# Swapping side chains in a nanobody against PST_2887

PST_2887 is an uncharacterized protein from Stutzerimonas stutzeri, and the sequence used here may be a single domain of it. Its binding site spanned strands, helices and adjoining loops.

Target sequence: MKRVALQSSSLRSLGYDPEQQILEVEFSSGALYRYEAVPPEVVQALLEADSLGRHFNQVFKPQHYRYWRID

Starting nanobody (VHH, 124 residues): QLQLVESGGGLVQAGGSLRLSCTASGRTGNMGWFRQGPGKEREFVASITSSGGNTYYADSVKGRFTISRDNAKNTLYLQMNSLKSEDTAVYYCAKVNLLLVLLFPNNVDGIDVWGKGTRVTVSS

All structures and binding effects described here were computed, not measured. Numbering runs sequentially along each chain and follows no antibody scheme.

The target presented Val4, Ala5, Leu6 and Tyr16 on strands, Pro40, Val43, Gln44, Leu47, Glu48 and Leu52 on helices, and Lys2 and Pro18 on loops. At the start, binder Tyr56 lay against target Val4, Leu6, Leu47 and Leu52, while binder Tyr57 paired backbones with target Ala5. Binder Leu98, Leu99, Leu102 and Leu103 covered a surface reaching from target Glu48 to Pro18.

## N97L

The first variant put leucine in place of binder Asn97, which only grazed target Gln44. The model predicted that the swap left binding about as strong as before. Leu97 could not be placed with confidence, so its contacts offered no explanation. The starting design was retained.

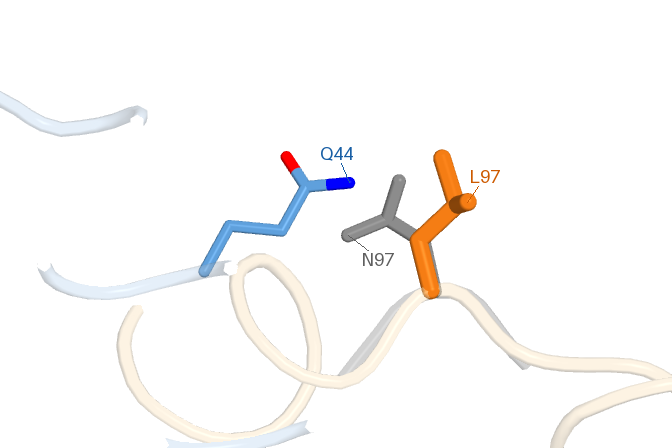
N97L near target Gln44, with the old side chain gray, the new one orange and target residues blue. Dashes in these pictures mark polar contacts in a single prediction; the text follows the consensus of the predictions, so the two can differ.

## L98V

Binder Leu98, which rested against target Leu47 and Glu48, was shortened to valine. Predicted binding strength seemed level with the starting design. Val98 scarcely reached target Leu47, but hydrogen bonds appeared elsewhere, including one from binder Asn30 to target Glu48. These may have offset the lost packing. The swap was not kept.

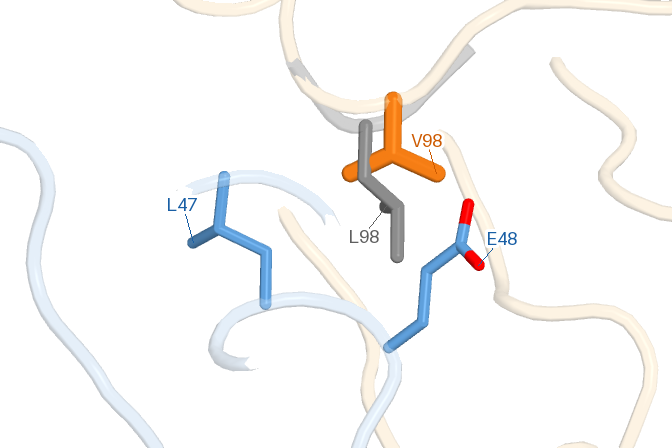
L98V with target Leu47 and Glu48.

## F104Y

This swap added a hydroxyl to binder Phe104, which had no consistent contact with the target. Predicted affinity improved slightly, making this the best design so far. Tyr104 only brushed target Pro18. A more polar ring may have suited a partly exposed position, but so faint a contact explained little.

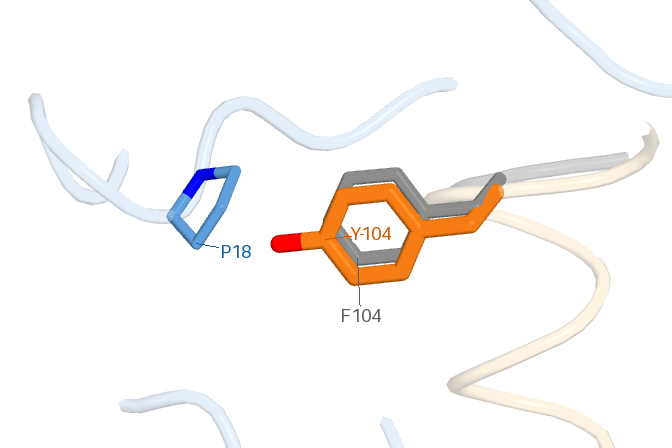
F104Y beside target Pro18.

## L98D

Binder Leu98, lying against target Leu47 and Glu48, was next changed to aspartate. The mutant was expected to bind more avidly than the best design so far, and it was carried forward.

Asp98 hydrogen-bonded to target Gln44. Binder Asn30 gained a hydrogen bond to target Glu48, and binder Leu99 and Leu100 gained packing against target Glu48 and Tyr16, respectively. These gains apparently outweighed some lost contacts and the cost of placing a negative charge near target Glu48.

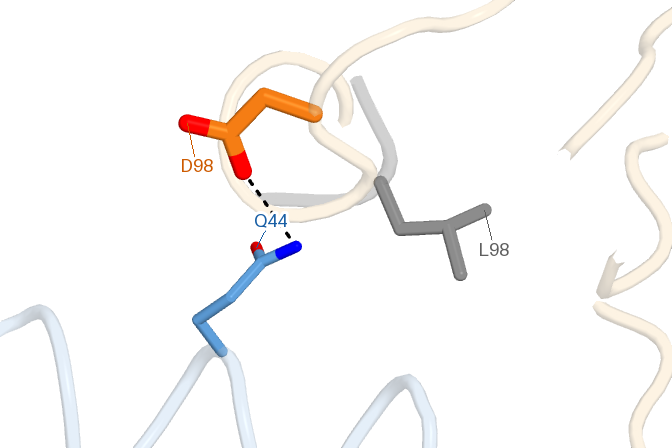
L98D with target Gln44, the old binder superimposed on the new pose.

## L100M

Methionine replaced binder Leu100, which now nestled among target Tyr16, Pro40, Val43 and Leu47 and made a backbone hydrogen bond to target Gln44. The variant's modelled grip was no tighter or looser than before, so leucine stayed. Met100 packed against target Tyr16, Pro40, Val43 and Gln44, suggesting that this largely nonpolar patch accepted either of these similarly sized hydrophobic side chains.

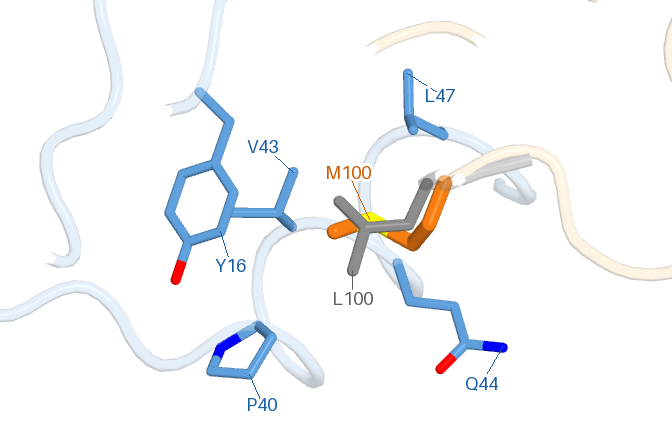
L100M among target Tyr16, Pro40, Val43, Gln44 and Leu47.

## L103K

Binder Leu103, in contact with target Val4, Tyr16 and Leu47, became lysine. When this swap was made, predicted binding went down sharply, and the variant was dropped. The placement of Lys103 was too uncertain to interpret. A plausible cause was the cost of stripping water from a charged group to fit it against a hydrophobic surface.

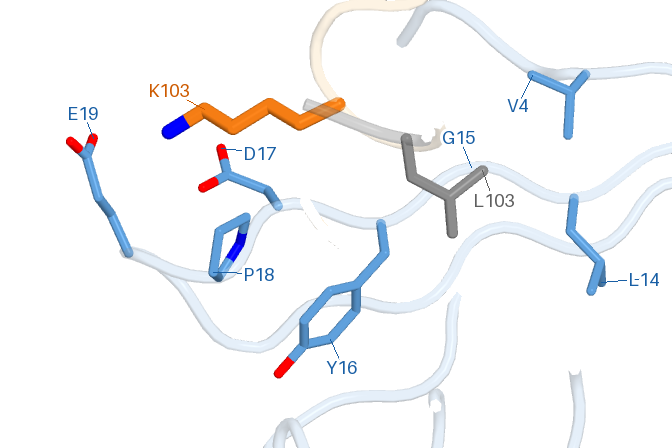
L103K with target Val4 and the stretch from Leu14 to Glu19.

## Y104F

Binder Tyr104, by now resting on target Pro18, was returned to phenylalanine. According to the model, binding remained about the same, and tyrosine was kept. Phe104 lay against target Val4, Leu14, Gly15, Tyr16 and Leu47, while binder Tyr56 lost target Val4 and binder Leu99 lost target Leu47. The packing seemed to have been redistributed without net benefit.

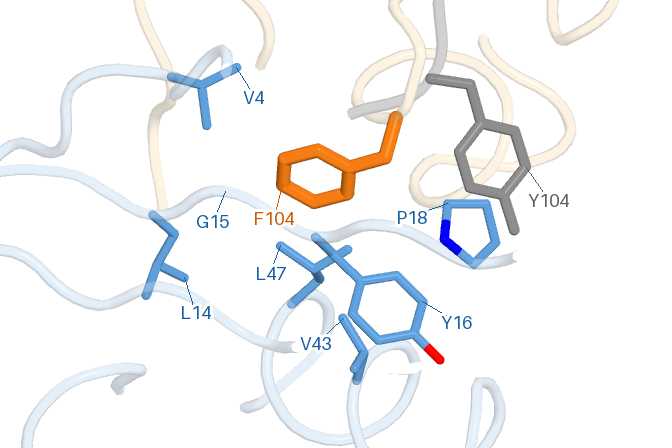
Y104F with target residues including Val4, Tyr16, Pro18 and Leu47.

## Y104V

Valine then replaced binder Tyr104, removing the ring that lay on target Pro18. Computed binding strength was lower than for the best design so far, and the swap was discarded. Val104 still touched target Pro18, so that contact alone did not explain the difference. A small branched side chain probably covered the surface less well than either aromatic ring.

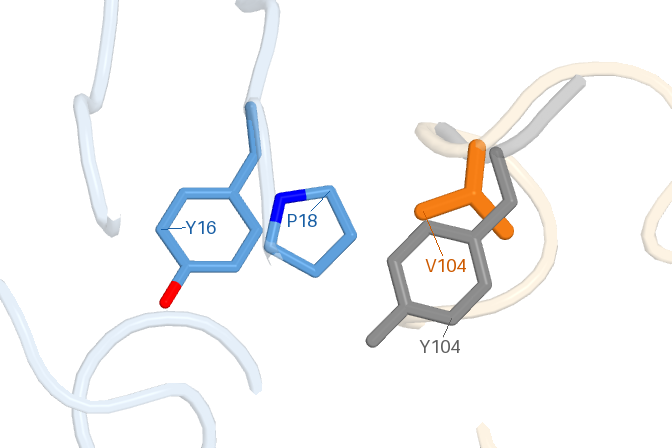
Y104V with target Tyr16 and Pro18.

## N54V

Binder Asn54, hydrogen-bonded to the backbone of target Ala49 and Leu52, became valine. Predicted affinity was essentially unchanged, and asparagine stayed. Val54, whose side chain cannot form hydrogen bonds, only skimmed target Ala49 and Asp50. Either the original bonds were worth little, or new packing by binder Leu100 and Tyr104 compensated.

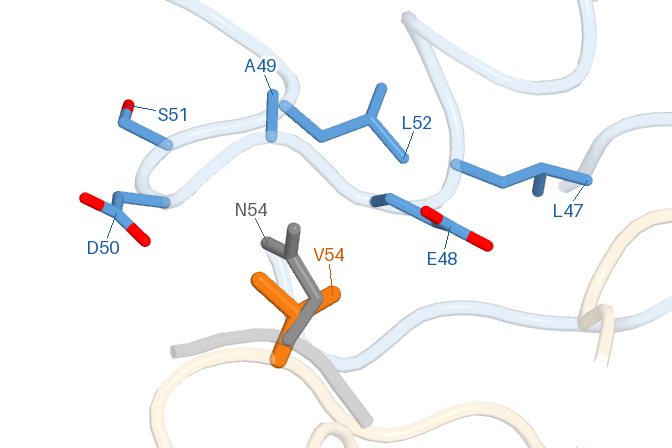
N54V alongside target Leu47 through Leu52.

## L99T

Threonine replaced binder Leu99, which leaned on target Leu47 and Glu48. The mutant was expected to bind much as the best design so far did, and it was not adopted. Thr99 kept contact with target Leu47 and hydrogen-bonded to target Glu48. With both a methyl and a hydroxyl, threonine apparently suited this boundary between nonpolar and charged surface about as well as leucine.

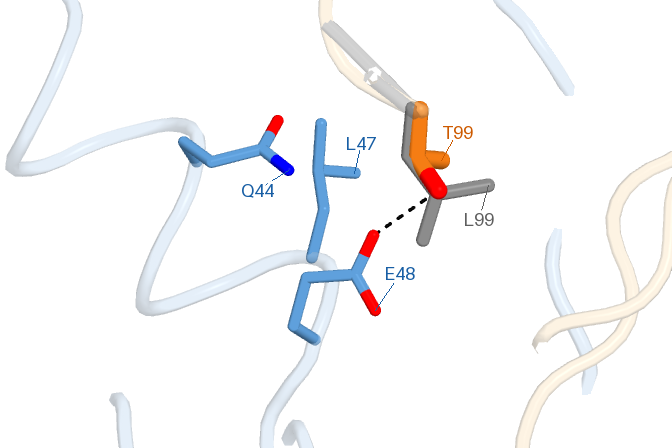
L99T with target Gln44, Leu47 and Glu48.

## V108T

Binder Val108, which made no lasting contact with the target, became the similarly shaped threonine. The predicted grip was slightly tighter than before, and the swap was kept. Thr108 also lacked a steady partner on the target, so the contacts did not explain this small gain.

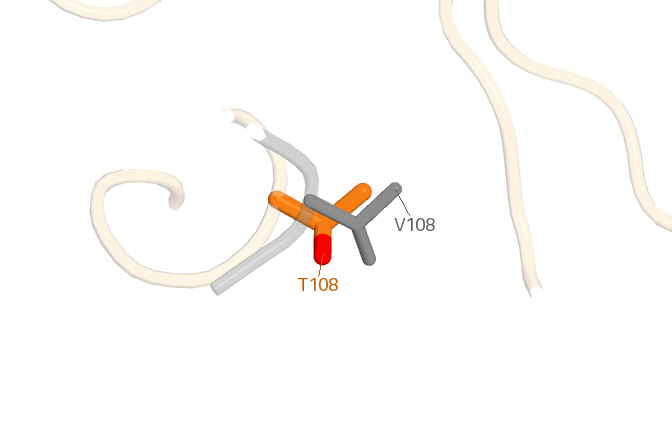
V108T, with no target residue near enough to be drawn.

## N107P

Proline replaced binder Asn107, which lightly touched target Lys2. With this swap, computed binding went up, giving a new best design so far. Pro107 itself still only grazed target Lys2, but the backbone of binder Tyr104 gained a hydrogen bond to that residue. Because proline restricts backbone rotation, it may have helped hold the binder loop in a shape suited to the target.

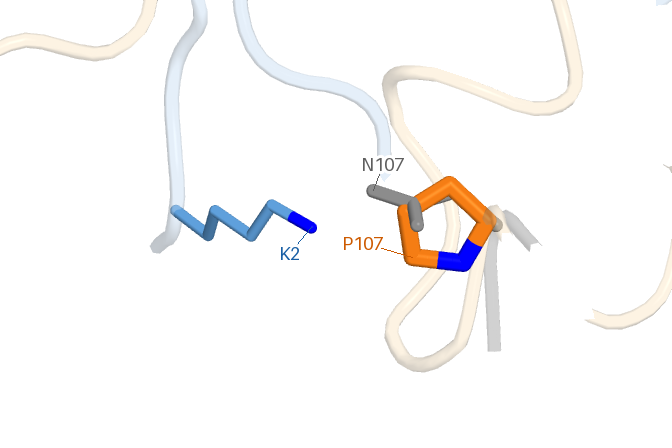
N107P near target Lys2.

## D98K

This swap reversed the charge of binder Asp98, which hydrogen-bonded to target Gln44 and sat near target Glu48. The model predicted a stronger interface, and lysine was carried forward.

Lys98 packed against target Gln44, and binder Leu100 gained packing and a backbone hydrogen bond there too. The intermittent bond from binder Asn30 to target Glu48 also returned. Relief of repulsion with that glutamate probably helped, although no salt bridge was seen. Aspartate and lysine together suggested a preference for a polar residue here, ideally without a negative charge.

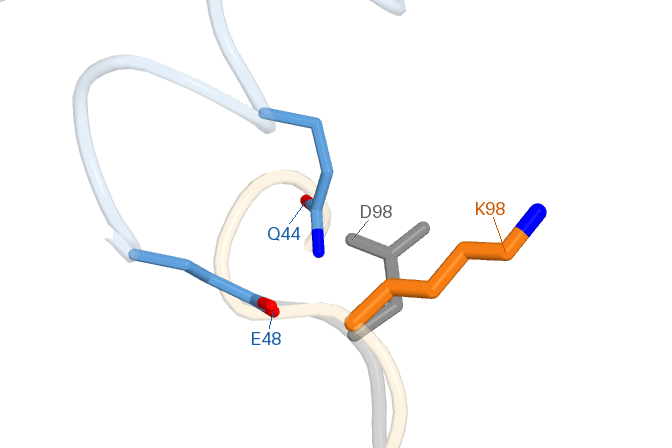
D98K with target Gln44 and Glu48.

## N30Y

Binder Asn30, hydrogen-bonded to target Glu48, was enlarged to tyrosine. Predicted binding strength was far lower than for the best design so far, so asparagine stayed.

Tyr30 still hydrogen-bonded to target Glu48 and also packed against it. However, binder Lys98 lost its packing on target Gln44, as did binder Tyr56 on target Val4. The bulky ring may have shifted the binder's seating, although these changes did not clearly account for so large a drop.

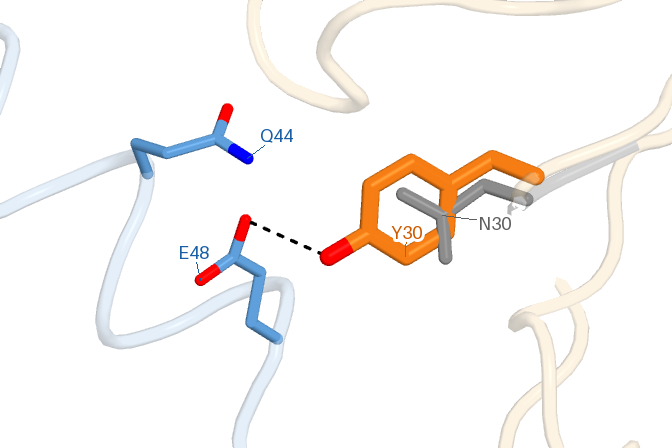
N30Y with target Gln44 and Glu48.

## Y104F alongside Lys98, Pro107 and Thr108

Phenylalanine was tried again at binder Tyr104, which now lay on target Pro18 and bonded through its backbone to target Lys2. Modelled affinity was about unchanged, and tyrosine remained. Phe104 preserved both interactions, neither of which required a hydroxyl. Despite the slight early gain from tyrosine, the ring appeared to be the more important feature.

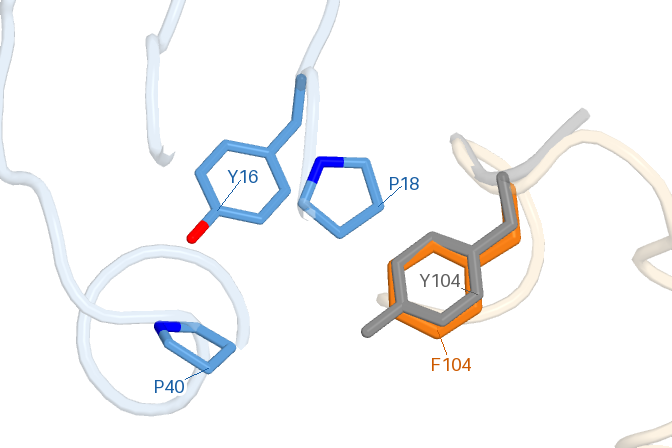
Y104F with target Tyr16, Pro18 and Pro40.

## L103Q

Glutamine replaced binder Leu103, still seated against target Val4, Tyr16 and Leu47. The mutant was expected to bind far less avidly than the best design so far, and it was dropped.

Gln103 made only glancing contact with target Tyr16, Asp17 and Pro18, and binder Leu99 lost its packing on target Leu47 and Glu48. Since neutral glutamine fared poorly just as lysine had, the likely common cause was loss of hydrophobic packing, beyond any effect of charge.

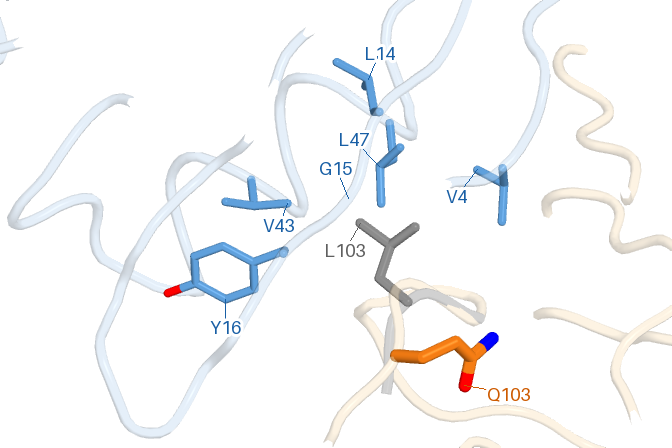
L103Q with target Val4, Leu14, Gly15, Tyr16, Val43 and Leu47.

## N97S

Binder Asn97, in marginal contact with target Gln44 and Glu48, was shortened to serine. The computed grip was neither tighter nor looser, and the swap was not kept. Ser97 brushed the same residues. Elsewhere, binder Ser51 gained a hydrogen bond to target Asp50, while binder Tyr104 lost its bond to target Lys2. As with leucine, the result suggested that side chain 97 contributed little.

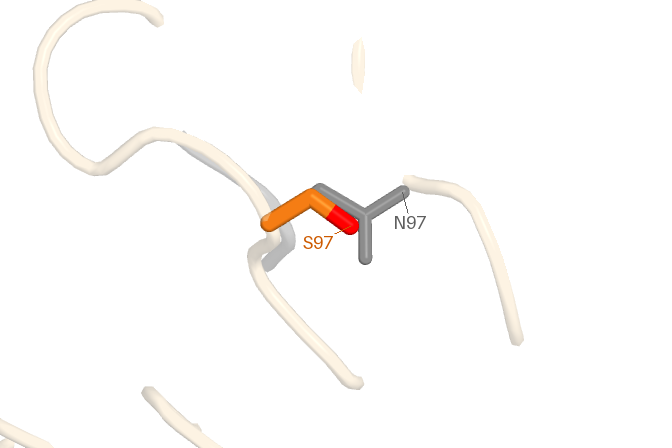
N97S, with no target residue close enough to be shown.

## The final design: L98K, F104Y, N107P and V108T

The best design overall was the one produced by D98K. It was predicted to bind far better than the starting nanobody, with moderate confidence in the modelled interface.

Final sequence: QLQLVESGGGLVQAGGSLRLSCTASGRTGNMGWFRQGPGKEREFVASITSSGGNTYYADSVKGRFTISRDNAKNTLYLQMNSLKSEDTAVYYCAKVNKLLVLLYPNPTDGIDVWGKGTRVTVSS

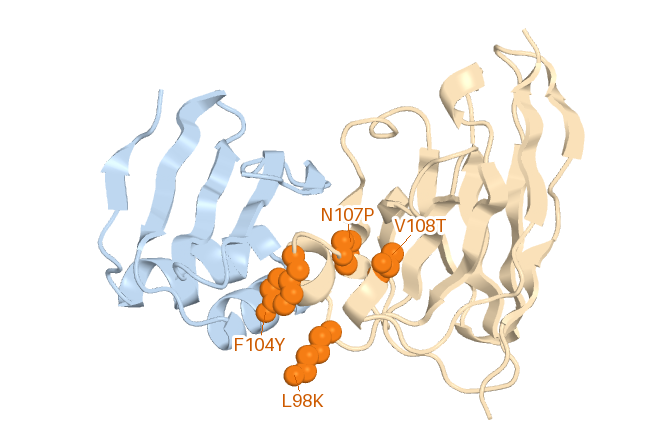
The final complex, with the target pale blue, the binder pale orange and the side chains changed by L98K, F104Y, N107P and V108T as orange spheres.

## What this target wants from a binder

The predictions favored hydrophobic cover for the target surface around Val4, Tyr16, Val43 and Leu47. Binder Leu103 appeared central to it, supported by leucine or methionine at 100 and leucine or threonine at 99. Binder Tyr56 packed against target Val4, Leu6, Leu47 and Leu52, while binder Tyr57 and Lys62 hydrogen-bonded to the target backbone at Ala5 and Leu6, though none of these three was varied.

Around that core, the predictions favored a polar residue at binder position 98, best of all lysine, near target Gln44 and Glu48. They also favored an aromatic ring at binder 104 against target Pro18, proline at binder 107 and, slightly, threonine at 108. Binder positions 54 and 97 tolerated the swaps tried.

The changes to avoid, by these predictions, were charged or polar side chains at binder 103, bulky tyrosine in place of the compact Asn30 and, less severely, valine in place of the ring at 104.